# An antibody Fv against a type III secretion protein

Our target was a type III secretion protein from Alcaligenaceae, or possibly one domain of it. The site was a mostly helical surface with adjoining loops, mixing hydrophobic, polar and charged side chains.

The target's sequence: MEDWDSLSAQWLCRRARLLALNGHVSRGLVYQLVAHHMQPVDIGVLHGLAELFAMAGDGTRALTVTNKMEALGVPASDLALLRIDAHLALGQFDTATELLARYDRGPEANA

The starting antibody: VH: QVQLVQSGAEVKKPGASVKVSCKAFGYTFTEYTIHWVRQAPGQGLEWVGWIFMLVDLTNYAQKFQGRVTMTRDTSISTAYMELSRLRSDDTAVYYCARRSLLEDDEEIWGQGTMVTVSS VL: DIQMTQSPSSVSASVGDRVTIACRASESIKRNLNWYQQRPGKAPQLLIYARSFLESGVPSRFSGSGSGTDFTLTINSLQPEDFATYYCQQNKNESRTFGGGTKLEIK

Co-folded model of the target and the binder:
Amino acid sequence: MEDWDSLSAQWLCRRARLLALNGHVSRGLVYQLVAHHMQPVDIGVLHGLAELFAMAGDGTRALTVTNKMEALGVPASDLALLRIDAHLALGQFDTATELLARYDRGPEANA
Amino acid sequence: QVQLVQSGAEVKKPGASVKVSCKAFGYTFTEYTIHWVRQAPGQGLEWVGWIFMLVDLTNYAQKFQGRVTMTRDTSISTAYMELSRLRSDDTAVYYCARRSLLEDDEEIWGQGTMVTVSS
Amino acid sequence: DIQMTQSPSSVSASVGDRVTIACRASESIKRNLNWYQQRPGKAPQLLIYARSFLESGVPSRFSGSGSGTDFTLTINSLQPEDFATYYCQQNKNESRTFGGGTKLEIK
Repeated sequence: MEDWDSLSAQWLCRRARLLALNGHVSRGLVYQLVAHHMQPVDIGVLHGLAELFAMAGDGTRALTVTNKMEALGVPASDLALLRIDAHLALGQFDTATELLARYDRGPEANA
Repeated sequence: QVQLVQSGAEVKKPGASVKVSCKAFGYTFTEYTIHWVRQAPGQGLEWVGWIFMLVDLTNYAQKFQGRVTMTRDTSISTAYMELSRLRSDDTAVYYCARRSLLEDDEEIWGQGTMVTVSS
Repeated sequence: DIQMTQSPSSVSASVGDRVTIACRASESIKRNLNWYQQRPGKAPQLLIYARSFLESGVPSRFSGSGSGTDFTLTINSLQPEDFATYYCQQNKNESRTFGGGTKLEIK
């Protein structure tokens, strides 16, 4: 039985990623959601949350998280891969392809 | 319609316990965190703790450690706060509030439960 | 625990005025600062989360700003419904702490 009182958001994120890599995406997402609740504006926690939503097939929620990250000051170029994954999860392949083309050009081309 | 409905007012003697319920309507109960906040008459807000609906995880204000227990029964969409060894300075309105795990929904508060502790 | 100090404890103002309310944390809390409004006899309502993000349905006359320790709630062009008590709350740590509140009264 894990000691929840001594857990940190960073520990929860590491465990979430390990679970997801071992095929337990839904369980990993629960850990990541707890980490997000504990640290609601931490960019690393939000990044993991968007990744796990996309892996779970929830592209809509993955996009919601990336929009929150952008509002917190994360450059759109740093969100491109997350948004590509989210659009792929939604079956929005034209949008994902367009984002990939913009990502390949680099951030200086988008200024 | 989304709402939280709390149990009715309680009058207790010092040393007793009280258990306040908070029943959710109109949303998926397990996608939210429930916070408990109290307010003594004429005073400010005081956070008591939170309970995570997806897993059995709680966090309590240090002032209440050892005296408060927060639980949930997902089968009836209800969260509970139990406060033991009551003192007169526990007299307050106790609120429950829900917060979306994604912060993509409005924060909703219950109507409050007056708990009076008097000898 | 992180202590939250609000000032002033009360302020009198007229409809149409611009009002600022200050909140100070005893240590850096980064953006982990919420603002709540409580009208007399009502439950509190979240206004602002993460220092500057407006809750859904909150009018744009409300804004939040600040540093990691010093935060400001600003209300531009006060309306009659804005006369209430305002609380800041930190949510950096697992425990949460409210400030003492600022009562905004009609002049």

Every structure and binding outcome here came from computation, and none was measured. I'll mark the antibody's heavy and light chain residues with H: and L:, leave the target's unprefixed, and number each chain sequentially. Each round mutated the best design so far, the current lead.

## Round 1: H:L57D and H:L102D

We began with two leucines, in CDR-H2 and CDR-H3, becoming aspartates. The starting antibody had no reliable pose, so their contacts were unknown. The variant was predicted to bind more weakly. It could not be placed reliably either, leaving the reason open, and we kept the start.

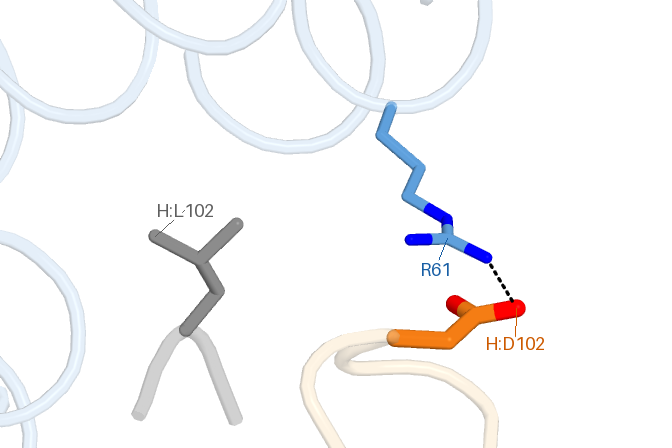
H:L102D near Arg61, with the old binder laid onto the new pose; close-ups show old side chains in gray, new ones in orange and target residues in blue. These views use one predicted model apiece and draw its polar contacts as dashes; the text goes by what most predictions agree on, which may be fewer bonds.

## Round 2: H:F29S and H:H35L

In CDR-H1, H:Phe29 became serine and H:His35 leucine, again with no known contacts to lose. This pair was predicted to bind more tightly and became the current lead. A credible pose emerged, yet neither new residue consistently touched the target. Perhaps the benefit came indirectly, through loop shape.

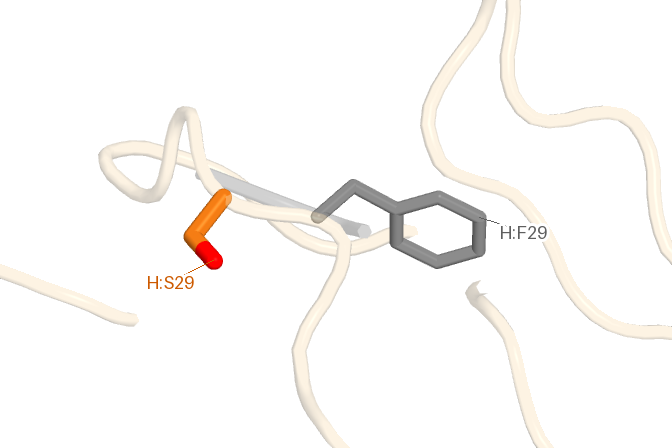
H:F29S, with the old binder laid onto the new pose and no target residue close enough to draw.

## Round 3: H:E31R and H:E103T

H:Glu31 in CDR-H1 formed a salt bridge with Arg61, and H:Glu103 in CDR-H3 formed one with Lys68. With arginine and threonine in their places, the antibody was predicted to bind far more weakly. Its pose became uncertain, probably because two acids facing basic residues were gone and a repelling charge had arrived.

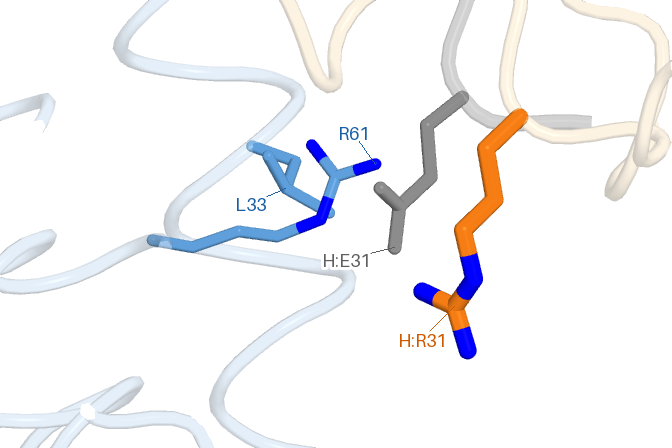
H:E31R near Leu33 and Arg61, with the variant laid onto the earlier pose.

## Round 4: L:A50G and L:N93G

Glycine replaced both L:Ala50 in CDR-L2, which grazed Val41, and L:Asn93 in CDR-L3, which had a hydrogen bond to Gln39 and a backbone-to-backbone one to Met38. Predicted binding was much weaker, and no dependable pose remained. The glycines may have loosened the loops while giving up those contacts.

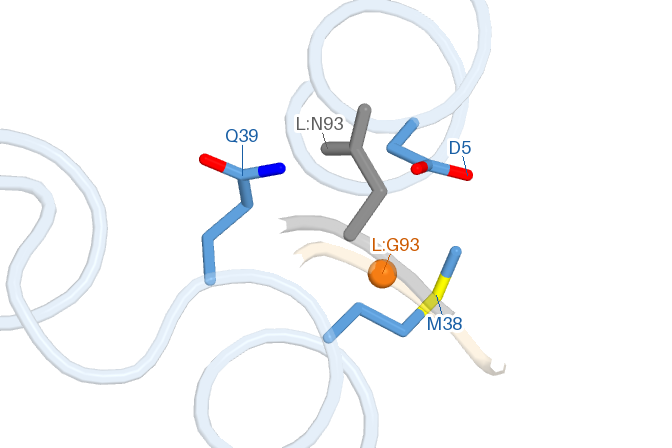
L:N93G beside Asp5, Met38 and Gln39.

## Round 5: H:F52R and H:L54M

In CDR-H2, H:Phe52 rested against Leu33, Val34 and His37, and H:Leu54 against Val30. They became arginine and methionine. The result was predicted to bind far more weakly and had no settled position on the target. Forcing a charge onto a largely hydrophobic patch was a likely cause, though the methionine was never tested alone.

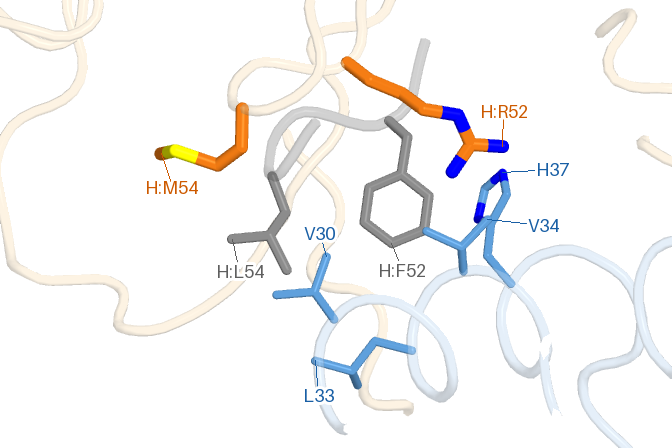
H:F52R and H:L54M with Val30, Leu33, Val34 and His37.

## Round 6: H:F52I

The same H:Phe52, against Leu33, Val34 and His37, now became isoleucine. This design was predicted to bind far more tightly and took over as the current lead.

H:Ile52 kept Val34 and His37, while the contacts around it shifted. H:Leu102 picked up Leu33, H:Glu103 switched its salt bridge from Lys68 to Arg61, and H:Asp104 paired with Lys68. Meanwhile H:Glu31 let go of Arg61, and H:Leu57 of Val34. A smaller hydrophobic side chain apparently let CDR-H3 seat better.

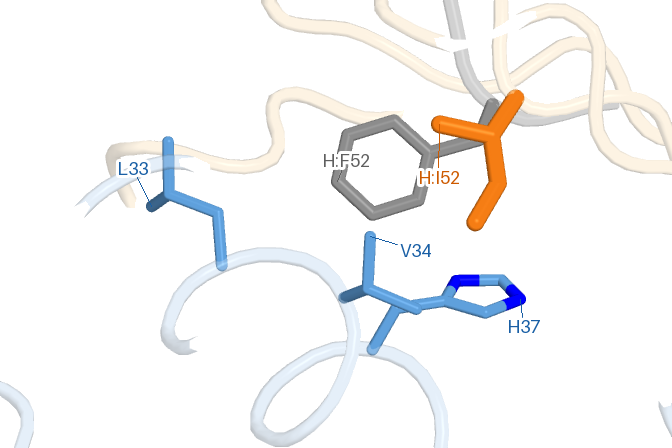
H:F52I against Leu33, Val34 and His37.

## Round 7: L:E94T and L:R96Y

In CDR-L3, L:Glu94 lay against the like-charged Asp5, and L:Arg96 hydrogen-bonded to the backbone of His37. Changing them to threonine and tyrosine gave a variant predicted to bind much more weakly, with no trustworthy pose. Losing the arginine's bond may have outweighed any relief from charge repulsion.

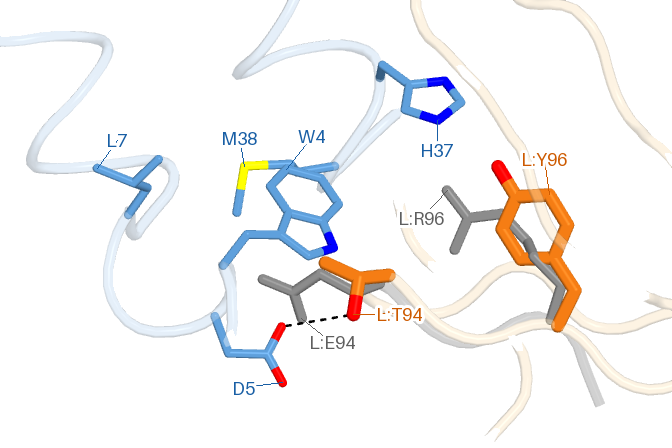
L:E94T and L:R96Y among Trp4, Asp5, Leu7, His37 and Met38.

## Round 8: L:N32F

L:Asn32 in CDR-L1 only brushed Pro40 and Val41. What did phenylalanine do there? It made predicted binding far weaker and left the pose unresolved. The ring may have been too bulky, since light contact need not mean spare room.

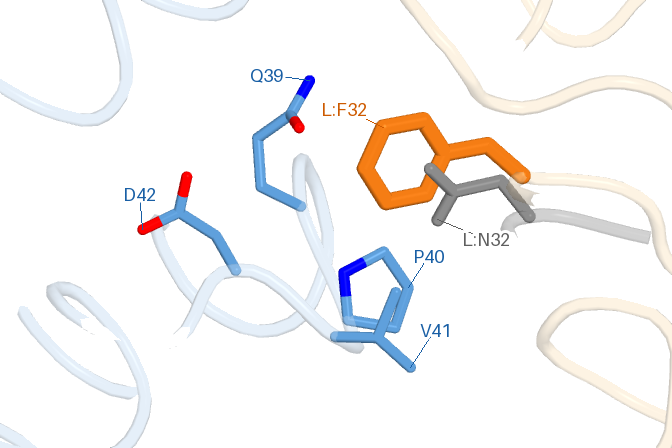
L:N32F beside Gln39, Pro40, Val41 and Asp42.

## Round 9: H:W50L and L:N32L

Leucine replaced both H:Trp50, which leaned on His37 from CDR-H2, and L:Asn32, at the edge of Pro40 and Val41. The antibody was predicted to bind far more weakly and could not be placed with confidence. Lost tryptophan packing, a preference for a small polar residue at L:32, or both could have been responsible.

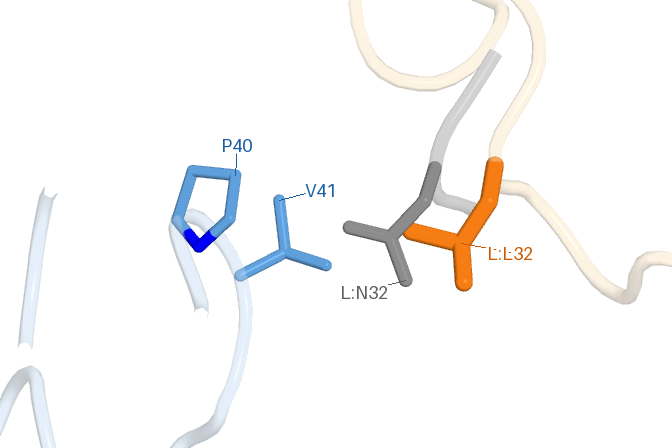
L:N32L next to Pro40 and Val41.

## Round 10: H:L54F and L:N93R

H:Leu54, touching Val30, became phenylalanine, and L:Asn93, hydrogen-bonded to Gln39, became arginine. The prediction was weaker binding. H:Phe54 still met Val30, but L:Arg93 merely skimmed Asp3 and Asp5. New hydrogen bonds, from H:Trp50 to His37 and a backbone one between L:Glu94 and Asp5, seemingly could not offset the added bulk or the lost Gln39 bond.

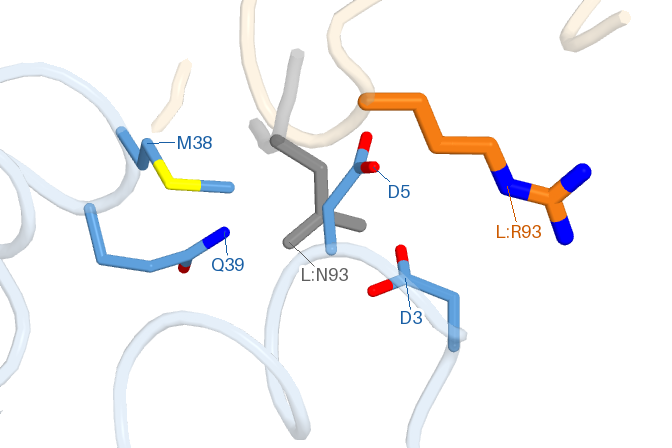
L:N93R with Asp3, Asp5, Met38 and Gln39.

## Round 11: H:L102V and H:D104P

In CDR-H3, H:Leu102 nestled against Leu33, Phe53 and Arg61, while H:Asp104 made its salt bridge with Lys68. With valine and proline there, the design was predicted to bind more weakly.

H:Val102 no longer reached Leu33, and H:Pro104 only grazed Thr64. H:Glu103 moved to Thr64, ceding Arg61 to H:Glu31, and H:Leu54 gained Leu33. This reshuffling probably failed to repay the shorter side chain and the missing Lys68 bridge.

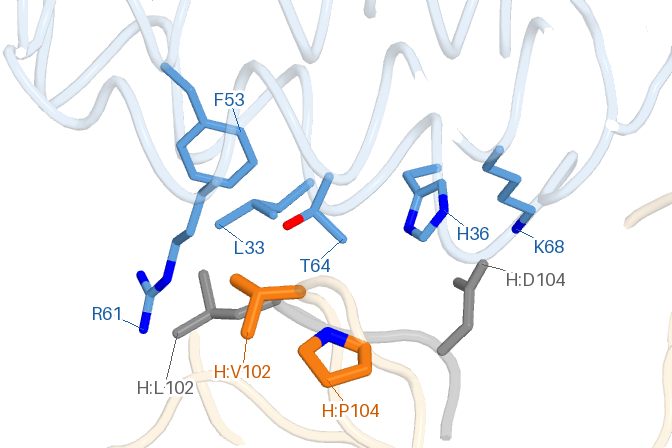
H:L102V and H:D104P with Leu33, His36, Phe53, Arg61, Thr64 and Lys68.

## Round 12: H:T33S and L:E94T

H:Thr33 in CDR-H1, resting on His37, became serine, and L:Glu94, still beside Asp5, became threonine. The pair was predicted to bind more tightly, and both mutations joined the current lead.

H:Ser33 hydrogen-bonded to His37, while L:Thr94 hydrogen-bonded to Asp5 and touched Met38. Either the new contacts or the removal of a repulsion could have helped. The result also pointed toward L:R96Y as the trouble in round 7.

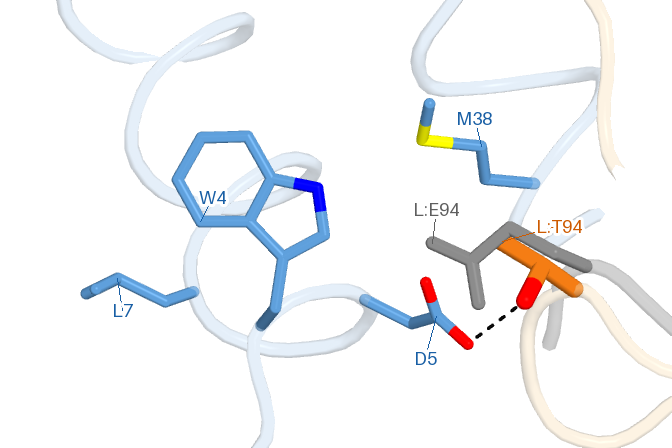
L:E94T near Trp4, Asp5, Leu7 and Met38.

## Round 13: H:L54F

H:Leu54, by now against both Val30 and Leu33, became phenylalanine, this time alone. Binding was predicted to be far weaker. The ring touched the same two residues, and L:Thr94 gained a backbone hydrogen bond with Asp5, so the contacts did not explain the drop.

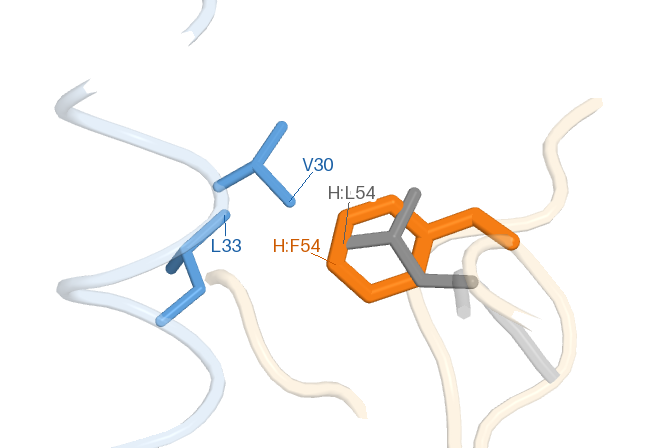
H:L54F against Val30 and Leu33.

## Round 14: H:D104Y

Tyrosine replaced H:Asp104, which lay against Lys68 and paired with its charge. This variant was predicted to bind much more weakly. H:Tyr104 hydrogen-bonded to His36 and pressed against His36, Thr64 and Lys68, but the salt bridge was gone. Together with the earlier proline, this suggested that charge mattered more here than added contact.

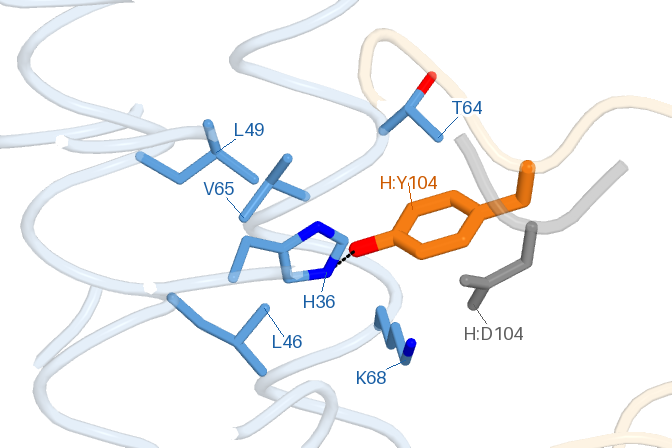
H:D104Y with His36, Thr64, Lys68 and their neighbors.

## Round 15: H:W50D

H:Trp50, whose ring lay on His37, became aspartate. Far weaker binding was predicted. H:Asp50 did hydrogen-bond to His37, but L:Arg96 lost its bond to that residue's backbone. As the leucine in round 9 had also hinted, a smaller side chain seemed a poor substitute for the broad ring.

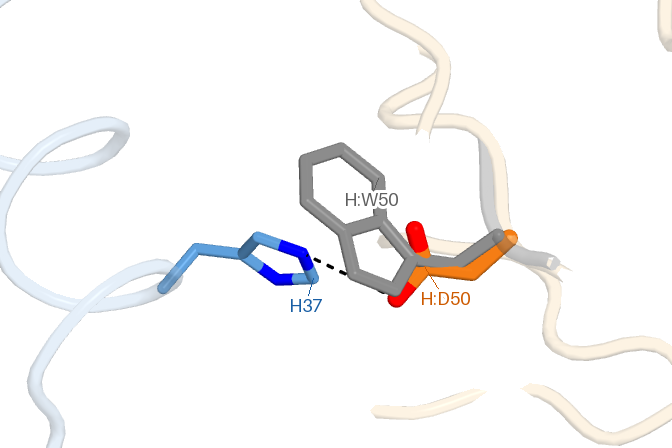
H:W50D beside His37.

## Round 16: L:K92H and L:R96F

In CDR-L3, L:Lys92 lightly touched Met38 and Gln39, and L:Arg96 held the His37 backbone. They became histidine and phenylalanine, and the antibody was predicted to bind more weakly. L:His92 just brushed Met38, while L:Phe96 sat against His37 without the hydrogen bond. That bond plausibly mattered, although neither aromatic replacement of L:Arg96 was tried alone.

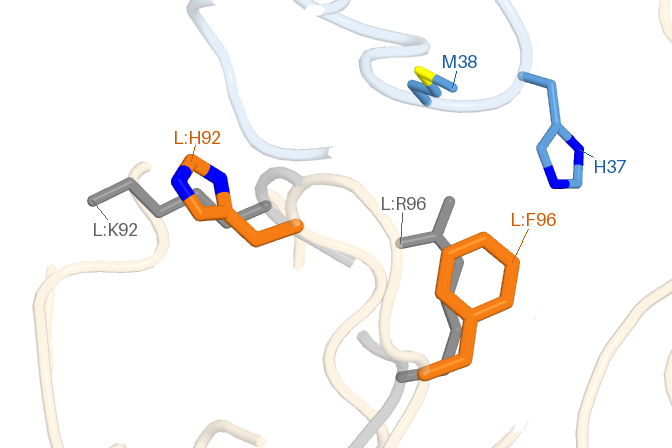
L:K92H and L:R96F with His37 and Met38.

## Round 17: L:N91F

L:Asn91 in CDR-L3, in glancing contact with Met38 and Pro40, became phenylalanine. The design was predicted to bind more tightly and became the current lead. L:Phe91 settled onto Pro40 and Val41, and the framework residue L:Tyr49 gained contact with Val41 and a hydrogen bond to Lys68. The ring probably covered this nonpolar stretch from a better angle than it could at L:32.

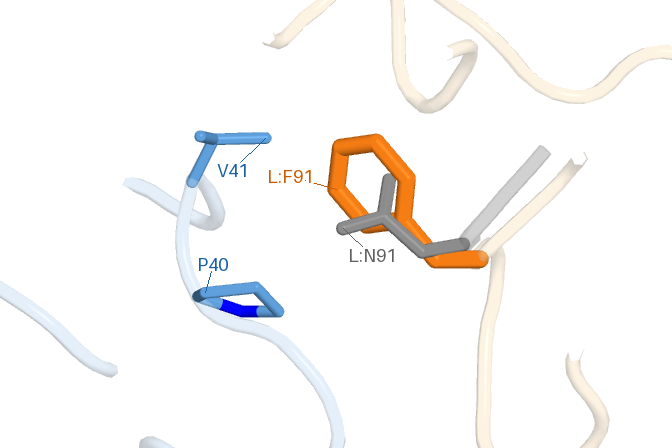
L:N91F against Pro40 and Val41.

## The design we ended with

The best design came from round 17 and carried H:F29S, H:T33S, H:H35L, H:F52I, L:N91F and L:E94T. It had a confidently modelled interface and was predicted to bind far more tightly than the start.

Its sequence: VH: QVQLVQSGAEVKKPGASVKVSCKAFGYTSTEYSILWVRQAPGQGLEWVGWIIMLVDLTNYAQKFQGRVTMTRDTSISTAYMELSRLRSDDTAVYYCARRSLLEDDEEIWGQGTMVTVSS VL: DIQMTQSPSSVSASVGDRVTIACRASESIKRNLNWYQQRPGKAPQLLIYARSFLESGVPSRFSGSGSGTDFTLTINSLQPEDFATYYCQQFKNTSRTFGGGTKLEIK

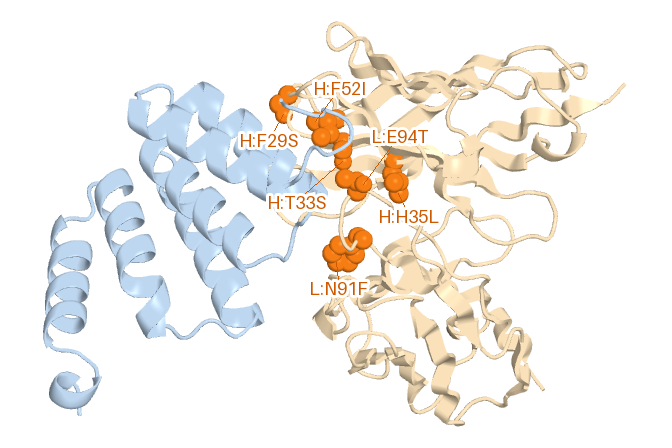
The final complex, with the target in pale blue, the antibody in pale orange and side chains that differ from the start as orange spheres.

So what did this target want? On the helical patch of Val30, Leu33 and Val34, the predictions favored branched aliphatic side chains: H:Ile52, H:Leu54 and H:Leu102. Opposite Arg61 and Lys68 they favored acids, H:Glu103 and H:Asp104, with the clearer evidence for the aspartate.

Around His37, they favored the large ring of H:Trp50 alongside hydrogen bonds from H:Ser33 and L:Arg96. Along the following loop, they favored neutral L:Thr94 at Met38, polar L:Asn93 at Gln39 and aromatic L:Phe91 over Pro40 and Val41. H:Leu101, L:Arg31, L:Tyr49 and L:Phe53 also lined the interface but were never varied.

The predictions argued against phenylalanine at H:54 or L:32, aspartate at H:50, and trading the H:104 charge for bulk. Less certainly, because those mutations came in pairs, they also disfavored arginine at H:52, an acid beside Asp5, aromatics at L:96, and glycines at L:50 and L:93. Overall, they favored side chains matched to the local shape and charge over ones that simply touched more of the target.